Student: The target is a cytoplasmic protein from Bacillus, or possibly one domain of it: MNLVNFEVLKNYESPSVYFCEHTMKHSCLIAIPSWNWSFLIDYTIDFKDEKPMLMKALEKYVSYDLVENVADAFYDYVFSKFN

The starting binder is an antibody Fv: VH: QVQLVQSGAEVKKPGASVKVSCKASGYTFTDYIIHWVRQAPGQGLEWMGWILPKFGRANYAQKVQGRVTMTADTSTSTAYMDLRSLRSDDTAVYYCARLKVEEGEHVWGQGTTVTVSS VL: DIVMTQTPLSLSVTPGQPASISCKSSQSLLNYQGISVLYWYLQKPGQPPQLLIYEASNRASGVPDRFSGSGSGTDFTLKISRVEAEDVGIYYCMQKRPYSVTFGQGTKVEIK

The two are predicted to dock like this:
Amino acid sequence: MNLVNFEVLKNYESPSVYFCEHTMKHSCLIAIPSWNWSFLIDYTIDFKDEKPMLMKALEKYVSYDLVENVADAFYDYVFSKFN
Amino acid sequence: QVQLVQSGAEVKKPGASVKVSCKASGYTFTDYIIHWVRQAPGQGLEWMGWILPKFGRANYAQKVQGRVTMTADTSTSTAYMDLRSLRSDDTAVYYCARLKVEEGEHVWGQGTTVTVSS
Amino acid sequence: DIVMTQTPLSLSVTPGQPASISCKSSQSLLNYQGISVLYWYLQKPGQPPQLLIYEASNRASGVPDRFSGSGSGTDFTLKISRVEAEDVGIYYCMQKRPYSVTFGQGTKVEIK
């Protein structure tokens, strides 16, 4: 389980974001406890299908014009270990 | 030392398919994405997509979506790019690359020339 | 898709003189750490691309210090302080996101 602080979230009180890799399940859990929020990234789902779901899950917590940037930042982190 | 060694040149007719191989050595093959990039004669570099060997998961550029399949054989540390329904404008040099972010560790294969002509 | 725009597309330089290439992205290239995921390549005739600069401003191993990169976010510059004959080729900027990689159009650098 890795704790990460995201620059794109600095204006939302810089919440702690936790990442829990589940390699054998081909997934990574994203959790923000201060928001009571989580999202399960599934490596087997096509990006064009999953990213809109992640964006919809985020829309209650960040402004409309930042939702995609936050989603992209989360994907940048999740896939950084393969880059 | 990290190396990506590609299969040899191919000459194909329109409507055929081509499968280019990219054999990796010198690192843990399953840990890193392999990108495919092509370059038509006298043109710039065009990204085609990537394969993540650990999960067999590919991600394709929109322009080639539906005509390309990228796969990996973890037992031989080899990535493959299969391009179908070839057209003359698919004539290009095809590269595989590992574009590791840390310390700019970018490694390119030698390129595979694919010529599509009648 | 993030569009990468290079200027100029062609550059003819007297040996020993400086050269400068601009690359602009249609979106910010800052990643989750605030690092610009922007790369510069040189492609010499008949060769694969060679990495020059990673993360906007860091020289890759073995790259001479006459090459420097600058910029952040959307506007980036590659400078060659003194162009040499071995610097001839096509220069590309590249952005790298998890779902998308795009290259600039290329800038051909030649000696006049």
């Amino acid at each position: 389980m890795n704790l990460v602080n995201f620059e794109v979230l600095k204006n939302y009180e810089s919440p702690s974001v936790y990442f829990c890799e589940h390699t054998m399940k081909h997934s990574c859990l994203i959790a923000i406890p201060s928001w009571n929020w989580s999202f399960l990234i599934d490596y087997t789902i096509d990006f064009k299908d999953e990213k809109p779901m992640l964006m919809k899950a985020l829309e209650k917590y960040v402004s409309y014009d930042l939702v995609e940037n936050v989603a992209d930042a989360f994907y940048d982190y999740v896939f950084s270990k393969f880059n | 030392q990290v190396q990506l060694v590609q299969s040899g040149a191919e000459v194909k007719k329109p409507g055929a398919s081509v499968k280019v191989s990219c054999k990796a050595s010198g690192y843990t093959f399953t840990d890193y994405i392999i990108h495919w990039v092509r370059q038509a004669p006298g043109q710039g570099l065009e990204w085609m997509g990537w394969i993540l060997p650990k999960f067999g998961r590919a991600n394709y550029a929109q322009k080639v979506q539906g005509r390309v399949t990228m796969t990996a054989d973890t037992s031989t540390s080899t990535a493959y790019m299969d391009l179908r329904s070839l057209r003359s404008d698919d004539t290009a040099v095809y590269y595989c690359a590992r574009l590791k972010v840390e310390e700019g560790e970018h490694v390119w294969g030698q390129g595979t020339t694919v010529t599509v002509s009648s | 898709d993030i569009v990468m725009t290079q200027t100029p597309l062609s550059l003819s330089v007297t040996p020993g003189q400086p050269a400068s290439i601009s690359c602009k992205s249609s979106q910010s290239l800052l990643n989750y750490q605030g690092i610009s995921v922007l790369y510069w390549y040189l492609q010499k005739p008949g060769q694969p691309p060679q990495l020059l600069i990673y993360e906007a401003s860091n020289r890759a191993s073995g790259v001479p210090d006459r090459f420097s990169g600058s910029g952040s976010g959307t506007d980036f510059t590659l400078k060659i302080s003194r162009v040499e004959a071995e610097d001839v080729g096509i220069y590309y900027c590249m952005q790298k996101r998890p779902y998308s990689v795009t290259f600039g159009q290329g800038t051909k650098v030649e000696i006049k």

Where do they meet?

Tutor: At a largely helical site and its neighbouring loops. Numbering each chain sequentially, VH covers target His26, Tyr43, Phe47, Phe82 and Asn83, while VL lies mainly around target Tyr75, Asp76 and Phe79. All structures here, and all verdicts on binding, are computed rather than measured.

Student: Which better describes the VH Phe55Trp design: a stronger binder than the start, or a weaker one?

Tutor: A weaker one, by prediction. In CDR-H2, Phe55 rests against target His26, Tyr43 and Phe82. The tryptophan design cannot be placed reliably, perhaps because the larger ring does not fit. The start remains the parent, the best design so far.

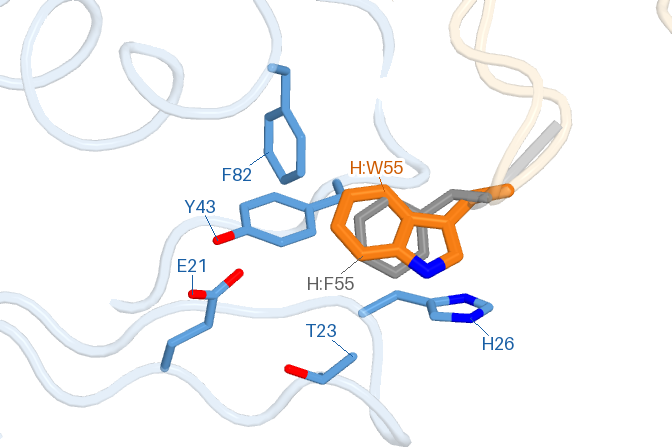
VH Phe55Trp, with the old side chain gray, the new one orange, and target residues including His26, Tyr43 and Phe82 blue. Each close-up shows one of several predicted models, with close polar atoms joined by dashes; some don't hold up in repeat predictions, and the text doesn't count them.

Student: Does VH Val101Asn do anything to binding at all?

Tutor: Yes, it strengthens predicted binding. Both side chains sit against target Asn83 from CDR-H3, so the contacts do not explain the gain, though an amide may suit that polar chain end better. This becomes the parent.

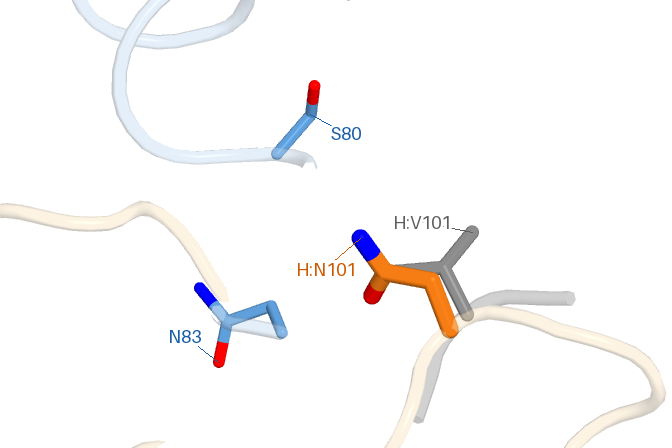
VH Val101Asn beside target Ser80 and Asn83.

Student: Might VH Trp50Val, Leu52Phe and Phe55Ile with VL Pro98Tyr bind more poorly?

Tutor: Yes, far poorer binding is expected. In the parent, VH Trp50 meets target Phe47, VH Leu52 and Phe55 share target Phe82, and VL Pro98 lies against target Asp76 and Phe79. No dependable pose emerges afterwards. Reshaping so much nonpolar surface probably spoils the fit, but no single edit can be blamed.

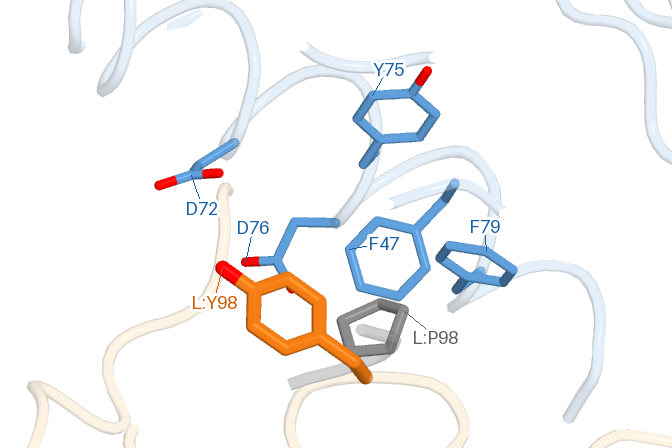
VL Pro98Tyr among target Phe47, Tyr75, Asp76 and Phe79.

Student: Does VL Tyr99Gly make this a weaker binder?

Tutor: No, modelled binding is about unchanged. The CDR-L3 tyrosine contacts target Phe47 and Tyr75 and hydrogen-bonds to Asp72, whereas glycine only grazes Phe47. Elsewhere, VH Gln65 reaches target Lys48, and VH Arg57 loses its bond to target Tyr43. The ring seems dispensable, but the parent stays.

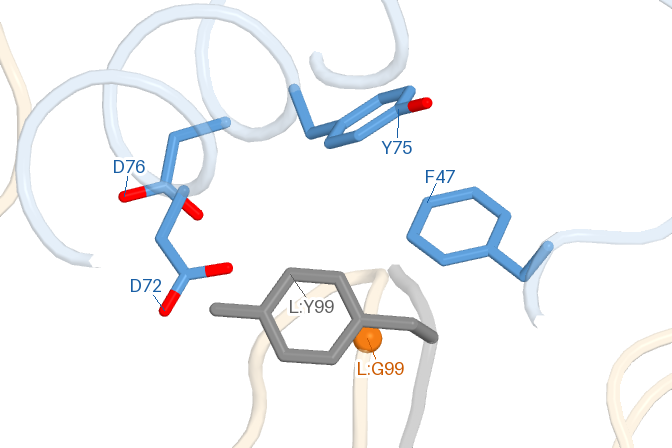
VL Tyr99Gly near target Phe47, Asp72 and Tyr75.

Student: Does VH Tyr32Ile push affinity up or down?

Tutor: Neither direction, the predictions suggest. This CDR-H1 tyrosine only brushes target Lys81, Phe82 and Asn83, and isoleucine still brushes the first two, so there is probably little to lose. New VL contacts with target Lys51, Tyr75 and Asp76 bring no net gain, and the edit is dropped.

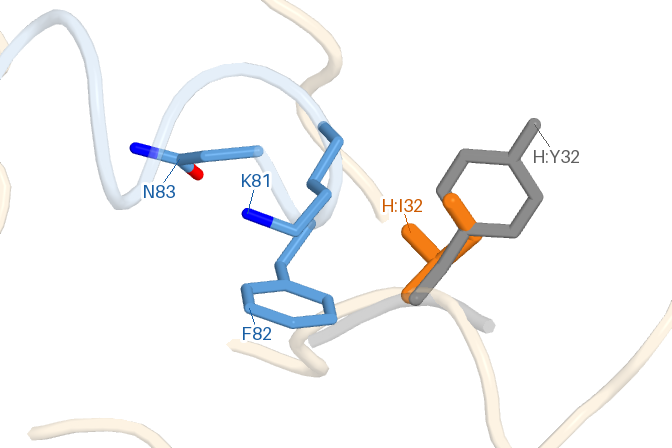
VH Tyr32Ile beside target Lys81, Phe82 and Asn83.

Student: Would you estimate that VH Arg57Met improves, impairs or maintains binding?

Tutor: It likely improves it, as modelled. The CDR-H2 arginine hydrogen-bonds to the target backbone at Tyr43 and Ile45 and leans on Tyr43 and Asp46. Methionine gives up those bonds and settles among target Tyr43, Phe47 and Phe79, while VH Phe55 picks up target Thr23. A flexible nonpolar chain plausibly suits this aromatic cluster better than a charged one. The edit is carried forward.

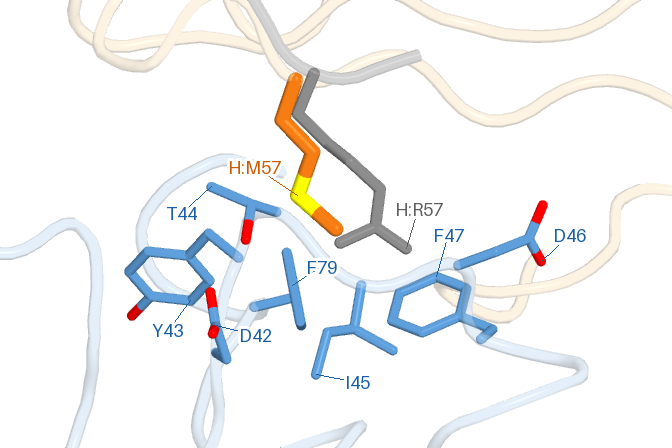
VH Arg57Met with target Tyr43, Ile45, Asp46, Phe47 and Phe79.

Student: Is the VL Lys96Asn design stronger than this parent, or weaker?

Tutor: Neither; it is predicted to bind equivalently. Either CDR-L3 residue hydrogen-bonds to target Asn83, so the charge seems unnecessary. Contacts elsewhere are gained at target Val4 and Asn83 and lost at Thr23 and Asp72. The parent keeps its lysine.

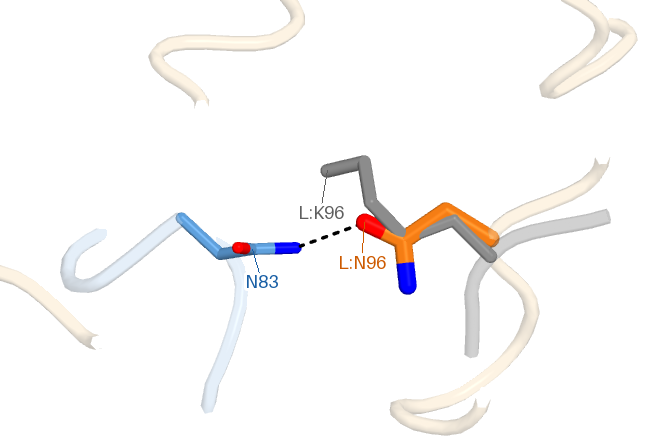
VL Lys96Asn next to target Asn83.

Student: Does VH Lys54Asn have any effect?

Tutor: Yes, it weakens computed binding. The CDR-H2 lysine only skims target Thr23 and Phe82, and asparagine makes no lasting contact. Such light contacts hardly explain the loss, though the positive charge may help at a distance on this acidic target.

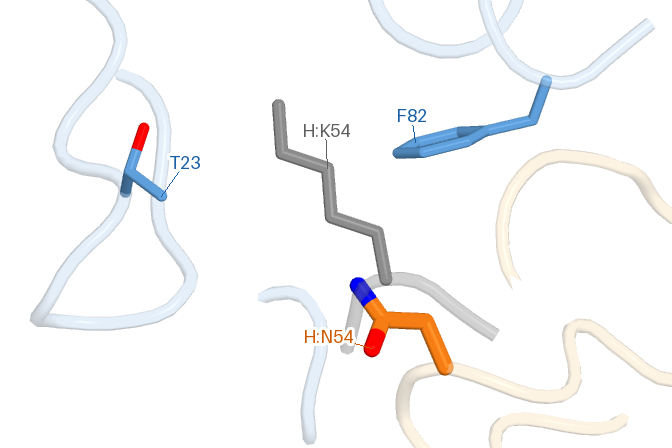
VH Lys54Asn near target Thr23 and Phe82.

Student: Should I expect poorer binding from VH Leu52Thr, Asn59Tyr and Asn101Asp with VL Tyr99Lys?

Tutor: Yes, much poorer binding is predicted. In the parent, those VH residues contact target Phe82, Phe47 and Asn83 respectively, and VL Tyr99 meets target Phe47 and Asp72. The new design has no trustworthy pose. Lost nonpolar packing or the new charges could be responsible, but their effects cannot be separated.

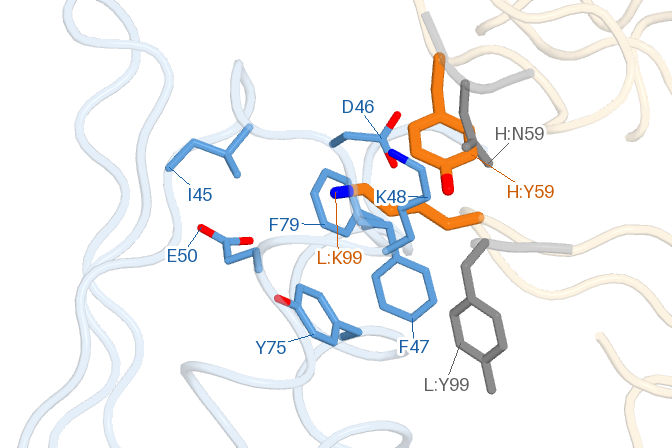
VL Tyr99Lys and VH Asn59Tyr around target Phe47, Lys48, Glu50 and Tyr75.

Student: Does VH Lys54Thr weaken the binder?

Tutor: Yes, it is predicted to be weaker. Threonine loses lysine's glancing contacts with target Thr23 and Phe82, and VH Phe55 also slips off Thr23. Two neutral replacements now fare worse, which is consistent with a role for the charge.

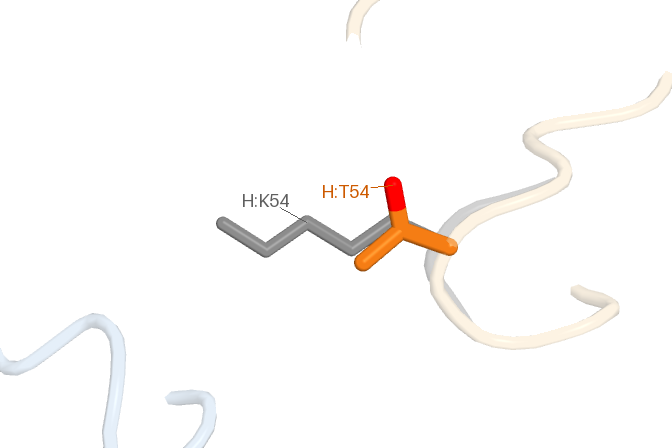
VH Lys54Thr, with the old binder laid onto the new pose and no target residue close enough to draw.

Student: Which way does VH Leu52Ile move affinity?

Tutor: Down, by prediction. Isoleucine keeps this CDR-H2 position against target Phe82 and adds Phe79, but VL Lys96 and Tyr99 lose their hydrogen bonds to target Asn83 and Asp72. Branching nearer the backbone may shift how the whole Fv sits, so extra local contact need not help.

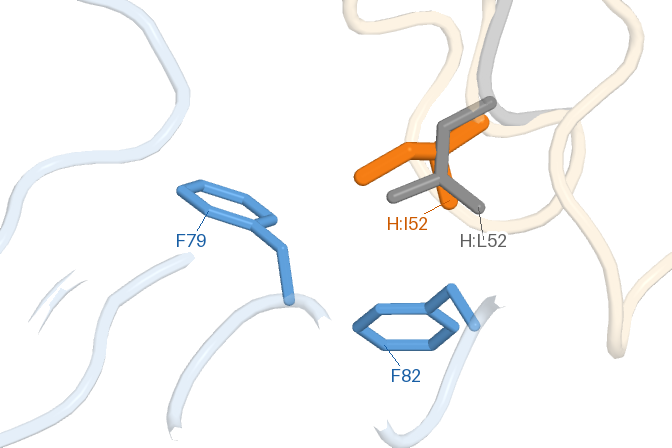
VH Leu52Ile beside target Phe79 and Phe82.

Student: What is your estimate for VH Phe55Ser: improved, impaired or maintained?

Tutor: Modelled binding is greatly impaired. Phenylalanine spans target Thr23, His26, Tyr43 and Phe82, while serine scarcely reaches His26. VH Trp50 and Met57 also let go of target Phe47, and new CDR-H3 hydrogen bonds to target Asn83 do not compensate. Taken with tryptophan, this suggests a need for nonpolar bulk of a particular size.

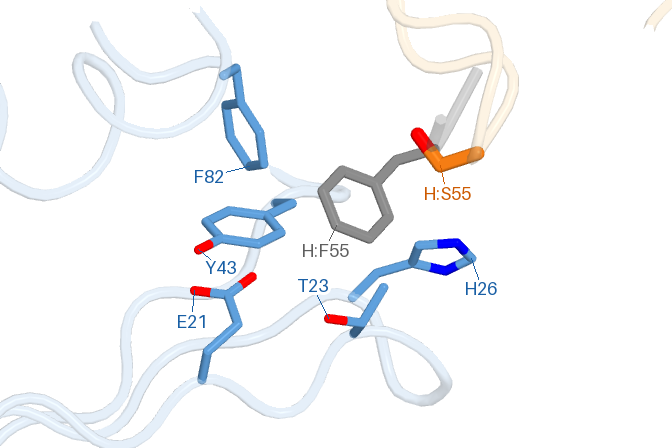
VH Phe55Ser among target Thr23, His26, Tyr43 and Phe82.

Student: Is VH Met57Trp better described as stronger or weaker than the parent?

Tutor: Weaker, as computed. Tryptophan retains target Tyr43 and Phe79 but misses Phe47, and contacts gained elsewhere do not make up the difference. A rigid ring probably follows the cluster's shape less well, so methionine stays.

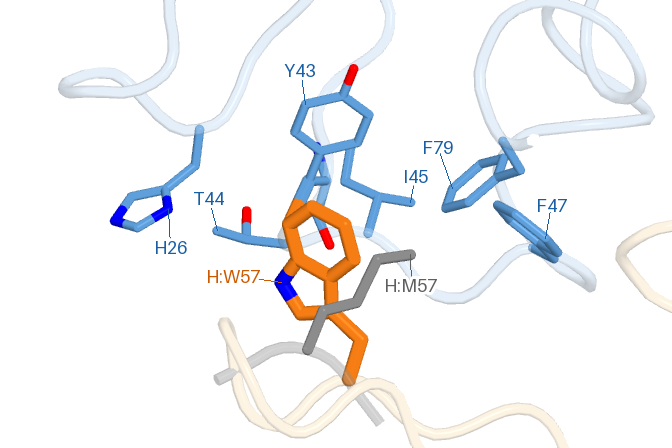
VH Met57Trp with target Tyr43, Phe47 and Phe79.

Student: Do VH Pro53Ile and Leu99Tyr with VL Lys96Asn and Tyr99Ser change binding at all?

Tutor: Yes, together they strengthen predicted binding. VL Ser99 keeps tyrosine's contact with target Phe47 and its hydrogen bond to Asp72, and adds a bond to Lys51. VL Asn96 preserves the bond to target Asn83. VH Tyr99 grazes target Phe82 as well as Asn83, and VH position 53 has no persistent contact before or after. Meanwhile VH Leu52 spreads onto target Tyr43 and Phe79, and VH Phe55 leaves target Phe82. No edit can take the credit alone, and all four enter the parent.

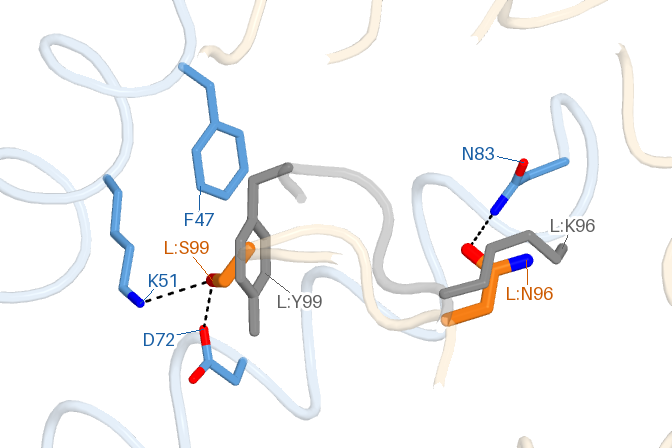
VL Tyr99Ser and Lys96Asn with target Phe47, Lys51, Asp72 and Asn83.

Student: Might VH Asn101Leu with VL Asn96Glu, Arg97Ile and Pro98Gly bind less well?

Tutor: Yes, far weaker binding is expected. Both asparagines hydrogen-bond to target Asn83, VL Arg97 forms a salt bridge with target Asp76, and VL Pro98 nestles against target Tyr75, Asp76 and Phe79. With all four replaced, the pose is uncertain. Removing polar partners while loosening CDR-L3 is a plausible cause.

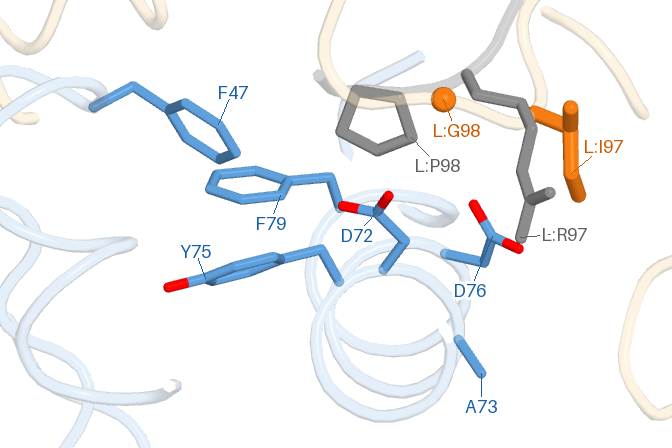
VL Pro98Gly and Arg97Ile, laid onto the parent's pose, near target Tyr75, Asp76 and Phe79.

Student: Does VH Leu52Met make a weaker binder?

Tutor: Yes, weaker by prediction. Methionine keeps leucine's contacts with target Phe79 and Phe82 but loses Tyr43. VH Met57 also loses target Tyr43 and Glu50, and VH Ala58 its hydrogen bond to target Asp46, although VH Asn59 gains one to target Lys48. As with isoleucine, shape seems to matter beyond hydrophobicity.

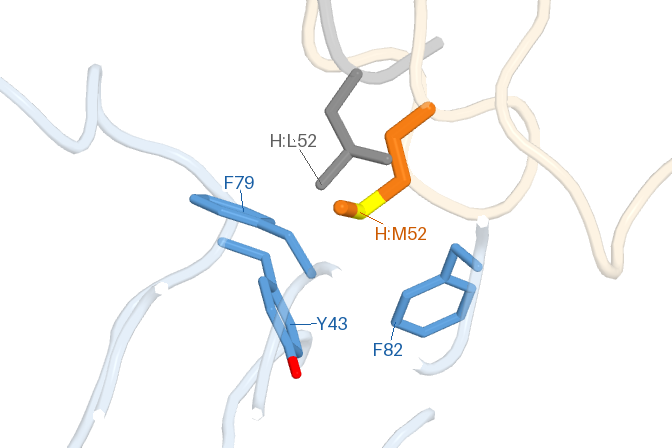
VH Leu52Met beside target Tyr43, Phe79 and Phe82.

Student: Which design comes out best overall?

Tutor: The one carrying VH Pro53Ile, Arg57Met, Leu99Tyr and Val101Asn with VL Lys96Asn and Tyr99Ser. It is predicted to bind far better than the start: VH: QVQLVQSGAEVKKPGASVKVSCKASGYTFTDYIIHWVRQAPGQGLEWMGWILIKFGMANYAQKVQGRVTMTADTSTSTAYMDLRSLRSDDTAVYYCARYKNEEGEHVWGQGTTVTVSS VL: DIVMTQTPLSLSVTPGQPASISCKSSQSLLNYQGISVLYWYLQKPGQPPQLLIYEASNRASGVPDRFSGSGSGTDFTLKISRVEAEDVGIYYCMQNRPSSVTFGQGTKVEIK

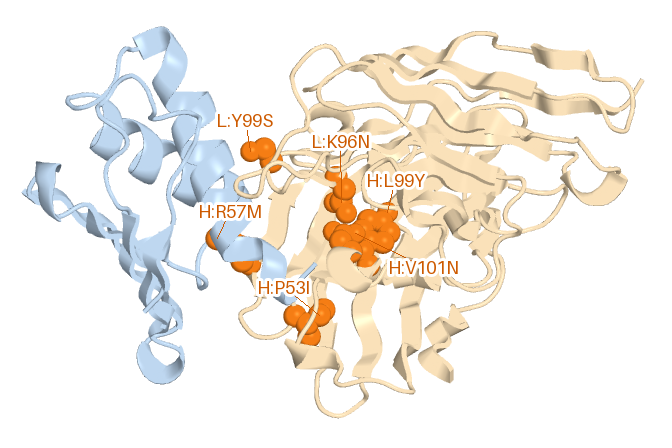
The final complex, with the target pale blue, the binder pale orange, and side chains that differ from the start as orange spheres.

Student: So what does this target want from a binder?

Tutor: The predictions favor a closely fitted nonpolar CDR-H2 over target Tyr43, Phe47, Phe79 and Phe82. In VH, that means leucine at 52, phenylalanine at 55 and flexible methionine at 57, alongside Trp50, with lysine kept at 54.

Around that core they favor polar partners: VH Asn101 and a hydrogen-bonding residue at VL 96 for target Asn83. VL 99 needs no ring, and serine there reaches target Lys51 and Asp72. VL Arg97 and Pro98 look worth keeping against target Asp76, though they, like VH Trp50, are only changed in groups.

They disfavor tryptophan at VH 55 or 57, a small polar residue at VH 55, even conservative swaps at VH 52, and replacing several core packing residues or polar anchors at once.